Mutating a nanobody against an acyl carrier protein

The target was an acyl carrier protein from Bacillaceae, a member of a family of small proteins that carry growing acyl chains between enzymes. The site comprised a largely helical surface in the second half of the chain, together with the N-terminal segment.

Target sequence: MEINNECFIKILKQFVKQDIEDNWETNLGDLGIDSMASIEVLLEIEENYNISFPDELLTADTFSSAKSLWESLELLLVNEGSENEGIV

The starting binder was a nanobody of 123 residues: QVQLVETGGGLVQAGGSLRLSCVASGGTDSITSVGWFRQAPGKERDFVAGININRPLTYYQDSVKGRFTISRDNAKNTVYLQMNSLKPEDTAVYYCKALRLINPDTYTLSAVWGRGTLVTVSS

A model of the two together, with the target as the first chain:
């Protein structure tokens, strides 16, 4: 099974005018993602990747940059693709 | 070409401990995260714990929180699962899974699985 960050990038581009790839480690607040936008980004990610972020991952560190957010998502995606994976 | 081998399984009494090892070889620099899974007889394979390679970020299934600890030794290309306070319901074949970067242009990840190690917890 292959996973890529194209969907993640497209989601962030809905909220950030700057190039995400060039700003991978830039603070998301500095890119214009406030508390409301953070919630919207989270919901889009959960829907498109068919996952739910546990409360312990919903931290300021997780939402500090695109990199931190992606790494947290990736940890949840390692959970995906079990042999018992079926209709989501 | 990344290969994963699990070791450390065996028979243990309830309340006991085991440490599983997932040793990676071949192209290990491409590994971005590792997870442990288990499959009990007649059951689906379930997630147990995961760890991010470059950040000390871990995540655990609720039923193992406080009992199991996932960790990594980068020098040995090994991810560990320390299992304490073992219960008969922890009996399963334990597998490790790694995500590895196969295309940096799209940040595409592909999974590789180990062959598993059996853990039996007797009452």
């Amino acid at each position: 099974m292959e996973i890529n960050n194209e969907c993640f990038i497209k989601i962030l581009k809905q909220f950030v005018k700057q190039d995400i790839e060039d700003n991978w480690e830039t603070n998301l607040g500095d890119l214009g993602i406030d508390s409301m936008a953070s919630i919207e980004v989270l919901l889009e990610i959960e829907e498109n990747y068919n996952i739910s972020f546990p409360d312990e991952l919903l931290t300021a560190d997780t939402f500090s940059s695109a990199k931190s957010l992606w790494e947290s998502l990736e940890l949840l995606l390692v959970n995906e693709g079990s042999e018992n994976e079926g209709i989501v | 070409q990344v290969q994963l081998v699990e070791t450390g399984g065996g028979l243990v009494q309830a309340g006991g401990s085991l440490r599983l090892s997932c040793v990676a070889s071949g192209g290990t620099d491409s590994i971005t995260s590792v997870g442990w899974f288990r499959q009990a007889p007649g059951k689906e394979r379930d997630f147990v714990a995961g760890i991010n390679i470059n950040r000390p970020l871990t995540y655990y299934q609720d039923s193992v929180k406080g009992r199991f600890t996932i960790s990594r030794d980068n020098a040995k290309n090994t991810v560990y699962l320390q299992m304490n306070s073992l219960k008969p319901e922890d009996t399963a074949v334990y597998y490790c899974k790694a995500l590895r970067l196969i295309n940096p242009d799209t940040y595409t990840l592909s999974a590789v699985w180990g062959r598993g190690t059996l853990v039996t917890v007797s009452s």

Residues are numbered sequentially along each chain, without an antibody numbering scheme. All structures here were predicted, and every statement about binding rests on a computed assessment of their interfaces rather than on measurement. Each round mutated the incumbent, the best design so far, and was compared with it.

Round 1 made S33W in CDR1, which was predicted to diminish binding. The serine had hydrogen-bonded to target E74, whereas the tryptophan variant could not be placed reliably on the target. A large indole may not have fitted there. The starting design remained the incumbent.

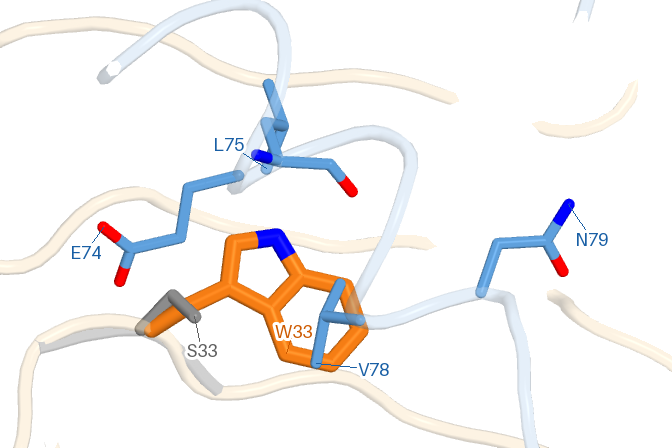
S33W, with the variant laid onto the earlier design's pose near target E74, L75, V78 and N79; in close-ups the old side chain is gray, the new one orange and target residues blue. Dashes in these pictures mark polar contacts in a single prediction; some don't hold up in repeat predictions, and the text doesn't count them.

Round 2 tried Y107D in CDR3, and the calculation disfavored it. The tyrosine had rested against target N5 and W70; with aspartate, the binding mode became uncertain. Losing the ring and adding negative charge against an acidic target could both have contributed.

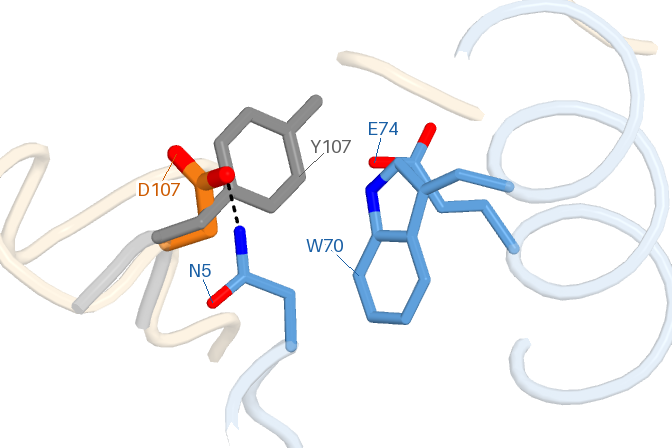
Y107D beside target N5, W70 and E74.

Round 3 combined L57I in CDR2 with L99K and Y107R in CDR3, a set expected to reduce affinity. Binder L57 had packed against the target's L57, S72 and L75, binder L99 against V78, and binder Y107 against N5 and W70. No dependable complex emerged, and the mutations' separate effects could not be distinguished.

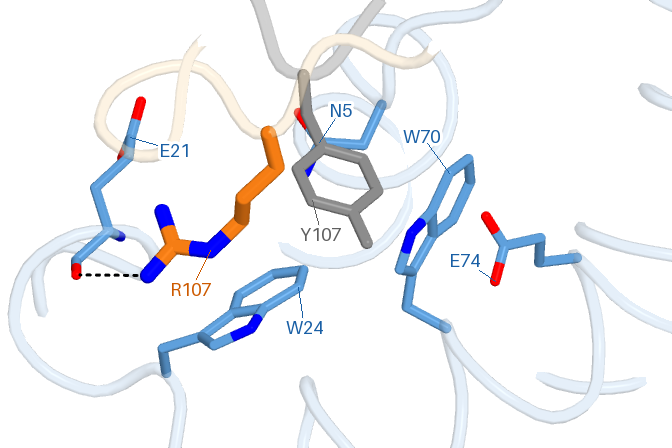
Y107R with target N5, E21, W24, W70 and E74.

Round 4 introduced N52L in CDR2, which was predicted to strengthen binding. The asparagine had only grazed target E71 and L75, but leucine packed against both and against E74. Its nonpolar side chain probably suited L75 and the hydrocarbon stems of the glutamates. Elsewhere, binder K97 gained a salt bridge to target E85, and binder T108 met target N4. This variant became the incumbent.

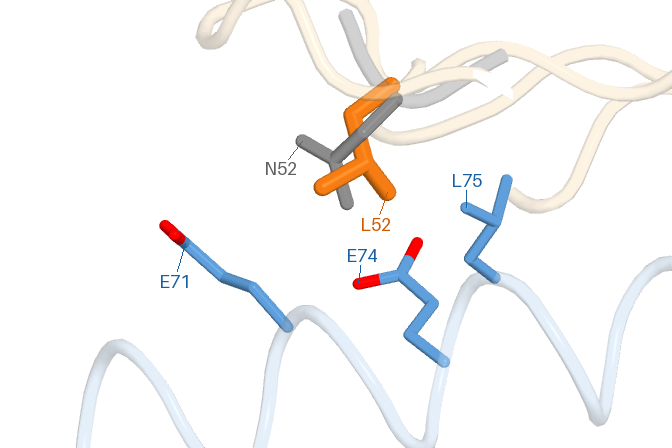
N52L next to target E71, E74 and L75.

In round 5, T32R in CDR1, L52K in CDR2 and K97Y in CDR3 were together expected to hurt. K52 formed a salt bridge with target E74, but R32 lost the threonine's hydrogen bond to that residue. Y97 still touched target V78, though without the lysine's hydrogen bond to its backbone or the salt bridge to E85. The new charge pair apparently did not offset the losses, and the set was dropped.

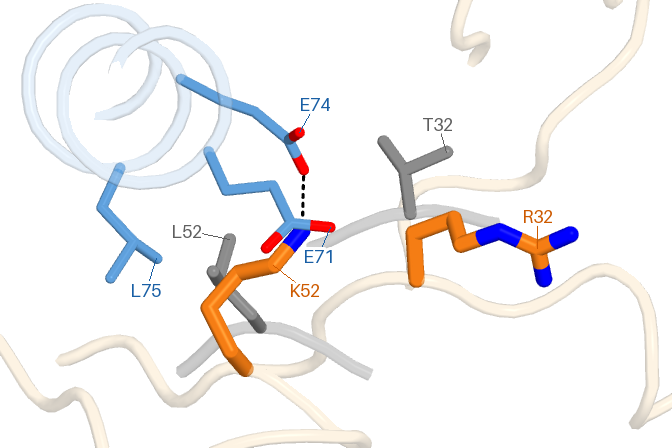
L52K and T32R with target E71, E74 and L75.

Round 6 made I102V in CDR3 and left predicted binding about the same. Isoleucine had packed against target E2, which the shorter valine scarcely reached, suggesting that this contact mattered little. The incumbent stayed.

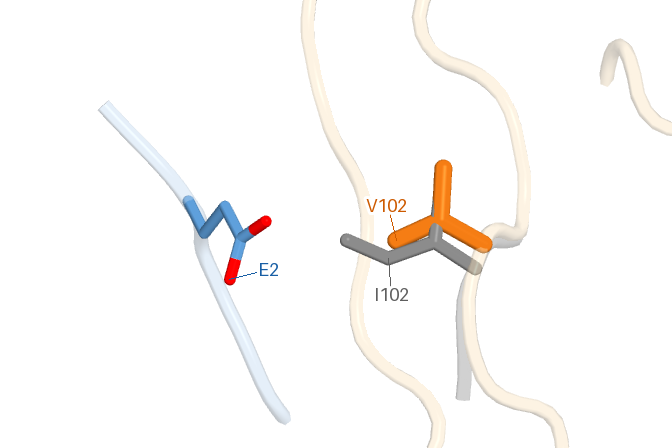
I102V near target E2.

Round 7 tested L99I in CDR3, which the calculation strongly disfavored. Leucine had lain against target V78, and its isomer gave no trustworthy placement. Isoleucine is similarly hydrophobic but branches closer to the backbone, so this position probably depended on shape.

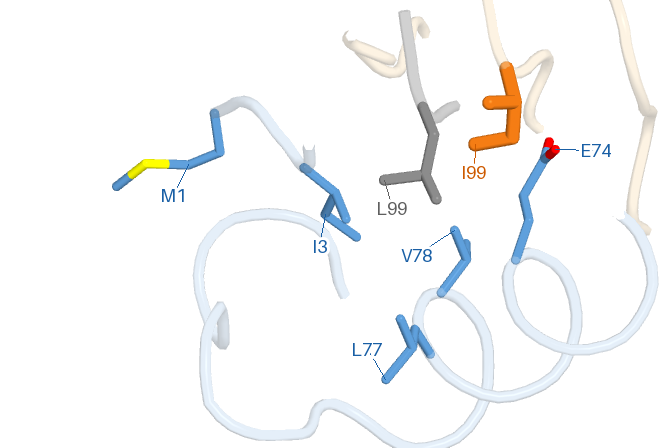
L99I among target M1, I3, E74, L77 and V78.

Round 8 made S33Y, predicted to weaken binding greatly. In the incumbent, the serine hydrogen-bonded to target E74 and sat against E74 and V78. Tyrosine, like tryptophan, left the complex poorly defined, consistent with too little room for a ring.

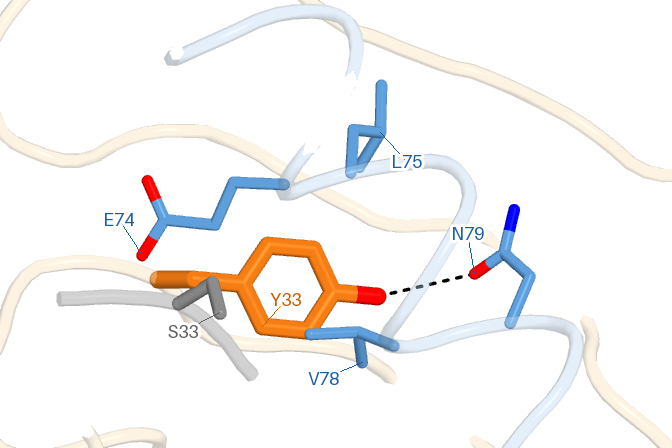
S33Y beside target E74, L75, V78 and N79.

Round 9 tried L57I alone, and it was expected to reduce affinity. The binder's leucine had nestled against the target's L57, S72 and L75, while isoleucine yielded no convincing complex. Branching again seemed to matter. This mutation may have contributed to the result in round 3, although that did not clear its companions.

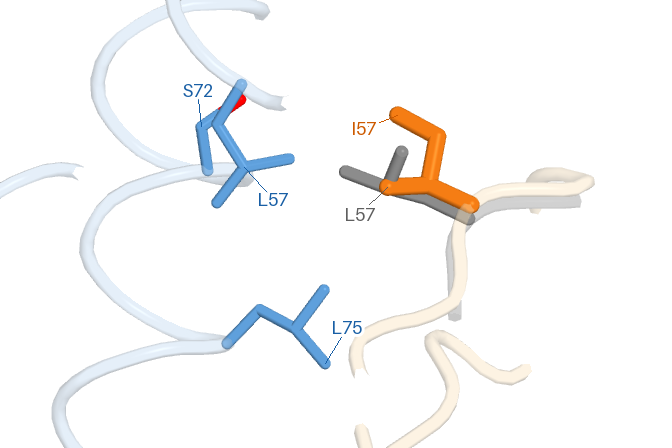
Binder mutation L57I facing the target's L57, S72 and L75.

Round 10 brought A111Y in CDR3, predicted to diminish binding. The alanine only brushed target E85, yet the tyrosine variant could not be positioned with confidence. So light a contact did not explain the result; the ring may have crowded the target or disturbed the loop.

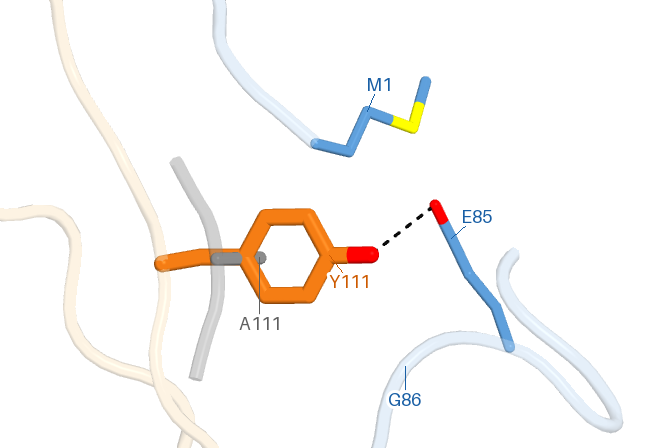
A111Y near target M1, E85 and G86.

Round 11 made S33V, which was predicted to boost binding. Valine gave up the hydrogen bond to target E74 but packed against E74, L75 and V78. Some other contacts faded, including the salt bridge from binder K97 to target E85. Set beside tryptophan and tyrosine, valine suggested a small space that rewarded a compact nonpolar group. The new incumbent carried S33V and N52L.

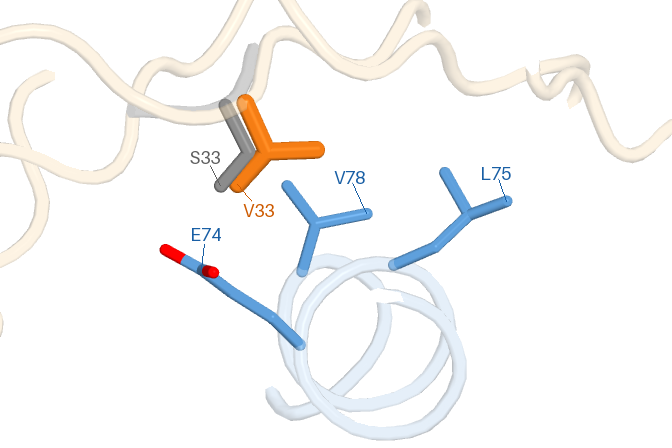
S33V against target E74, L75 and V78.

With R55N in CDR2, round 12 produced no clear change in expected affinity. Arginine had formed salt bridges with target D61 and E71 and a hydrogen bond to the backbone of S68. Asparagine offered only a hydrogen bond to E71. Exposed salt bridges often yield little net benefit because water competes for the charges, which may have applied here. The incumbent kept R55.

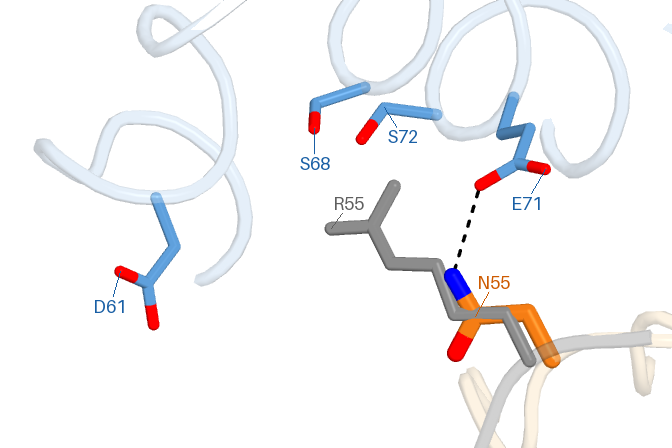
R55N with target D61, S68, E71 and S72.

Round 13 tried T106S in CDR3, which the calculation neither favored nor disfavored. The threonine's backbone had hydrogen-bonded to that of target N5, while serine made only glancing contact with N4 and N5. That bond seemed dispensable, and the mutation was not kept.

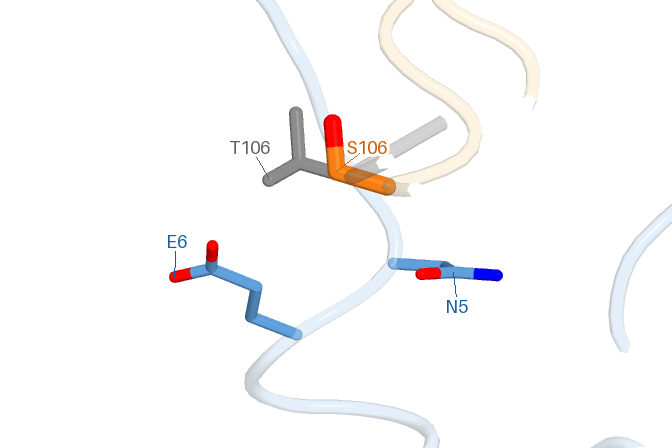
T106S near target N5 and E6.

Round 14 joined I51F and Y59V in CDR2 with S110Y in CDR3, and the combination was expected to hurt badly. Y59 had spanned target P54, E56, L75 and L76, whereas valine reached only L75. Binder positions 51 and 110 hardly touched the target before or after, and binder I102 lost contact with target E2. Removing the broad tyrosine contact was a plausible cause, but it was not tested alone.

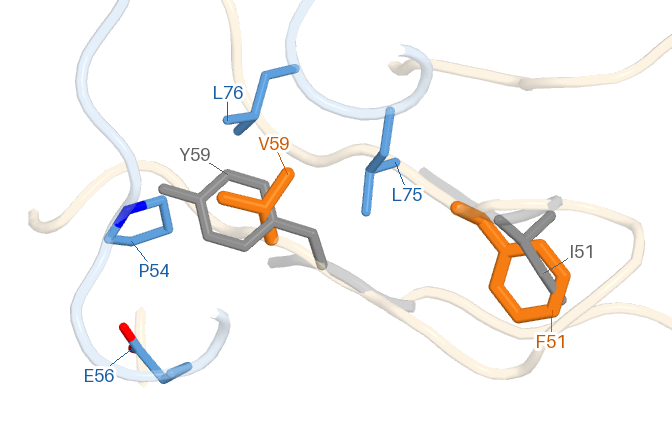
Y59V and I51F with target P54, E56, L75 and L76.

Round 15 made T32F, L52W and L57F, together predicted to weaken binding sharply. T32 had hydrogen-bonded to target E74, and both leucines had packed around target L75. No reliable arrangement was found for the variant. The added rings may have overfilled the interface, though none could be singled out.

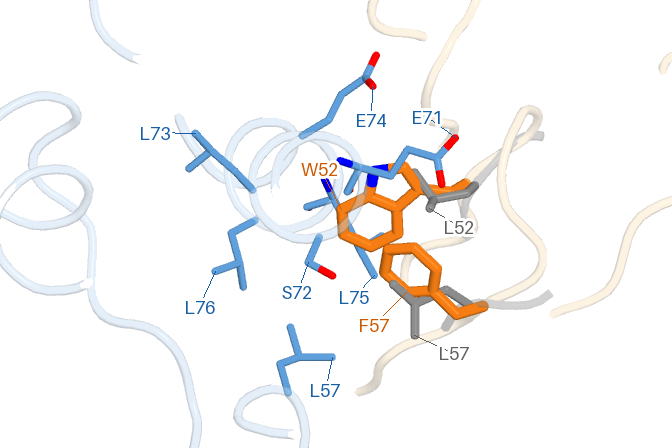
L57F and L52W, with the variant laid onto the earlier design's pose near target L57 and E71 through L76.

Round 16 combined N54S in CDR2 with L101I and L109M in CDR3, a set expected to enhance affinity. S54 hydrogen-bonded to target E71, where asparagine had made no lasting contact. M109 kept the backbone hydrogen bond to target I3 and the packing on E74, and its flexible side chain also lay against I3. Binder position 101 stayed clear of the target, and binder T106 lost its backbone bond to N5. Either new contact could have helped, but neither was isolated. All three mutations entered the incumbent.

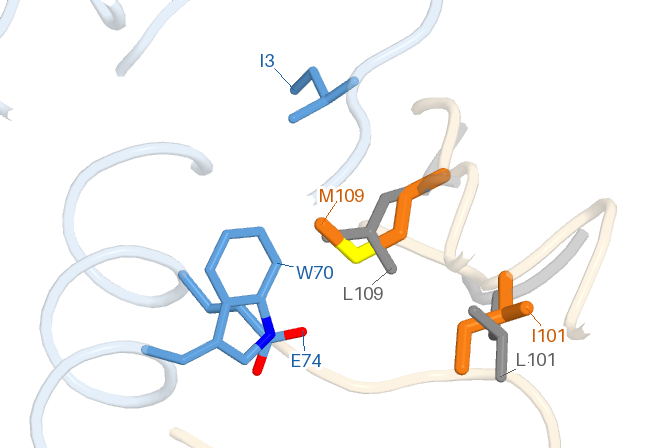
L109M and L101I with target I3, W70 and E74.

Round 17 changed CDR3 with T106Y, Y107H and T108H, which the calculation disfavored. Y106 regained the backbone bond to target N5 and touched E6. H107 kept the tyrosine's contact with N5 and added hydrogen bonds to W70 and E74, while position 108 moved from target E2 to N4. These richer contacts did not explain the outcome, and the incumbent stood.

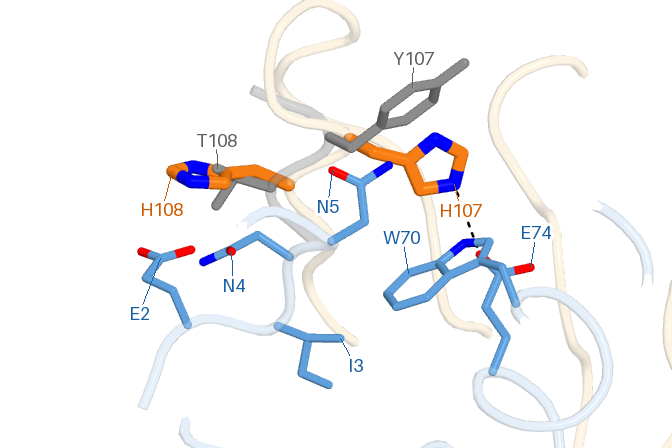
Y107H and T108H with target E2, I3, N4, N5, W70 and E74.

In round 18, S54G, T106N and T108S were predicted to diminish binding. N106 hydrogen-bonded to target E6 and the backbone of N5, and S108 added a hydrogen bond to target E2. Glycine, however, lost the serine's bond to target E71. That fitted a useful role for S54 without establishing one, and the set was discarded.

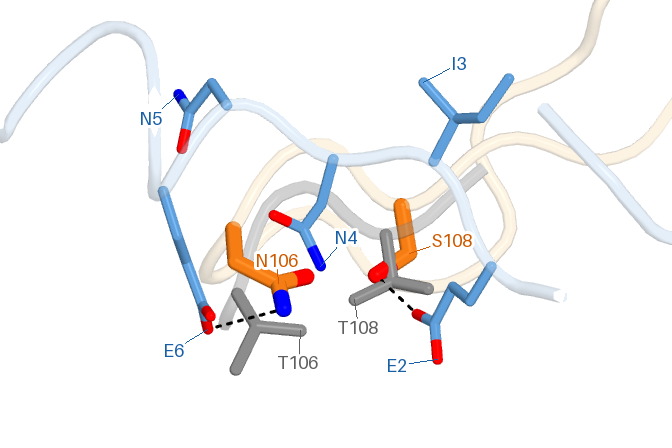
T106N and T108S along target E2 through E6.

The best design overall was the incumbent from round 16, carrying S33V, N52L, N54S, L101I and L109M. It was predicted to bind far more strongly than the starting design, with a confidently modelled interface.

Final sequence: QVQLVETGGGLVQAGGSLRLSCVASGGTDSITVVGWFRQAPGKERDFVAGILISRPLTYYQDSVKGRFTISRDNAKNTVYLQMNSLKPEDTAVYYCKALRIINPDTYTMSAVWGRGTLVTVSS

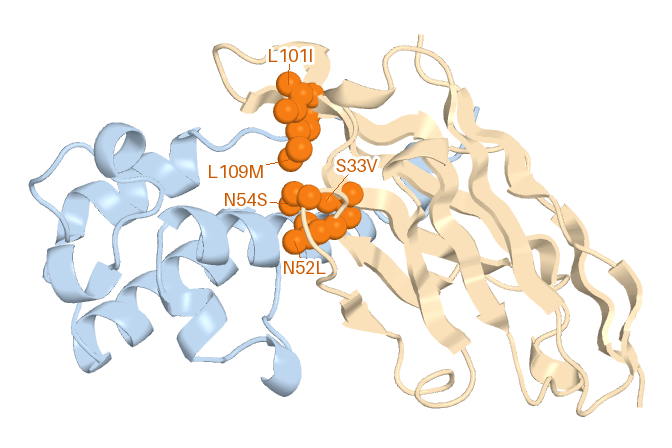
The final complex, with the target pale blue, the binder pale orange and side chains that differ from the start shown as orange spheres.

The predictions favored, above all, closely fitted nonpolar side chains on the target helix bearing L75 and V78. On the binder, that meant a compact valine at 33 and leucines at 52, 57 and 99, with Y59 covering target P54, E56, L75 and L76. Along the target's N-terminal segment, the favored design had M109 pairing its backbone with I3 and Y107 resting on N5. It also kept hydrogen bonds from binder S54 to target E71 and from binder K97 to the backbone of target V78, although neither these nor M109 and Y59 were tested singly.

The calculation disfavored aromatic rings at binder positions 33 and 111, isoleucine at 57 or 99, and aspartate at 107, while tolerating modest changes at 55, 102 and 106. Although the target was acidic, neither set that introduced lysine and arginine was favored, and extra hydrogen bonds near its N-terminus did not ensure a predicted gain. The clearest computed benefits came from replacing small polar residues with modest hydrophobic ones beside target L75.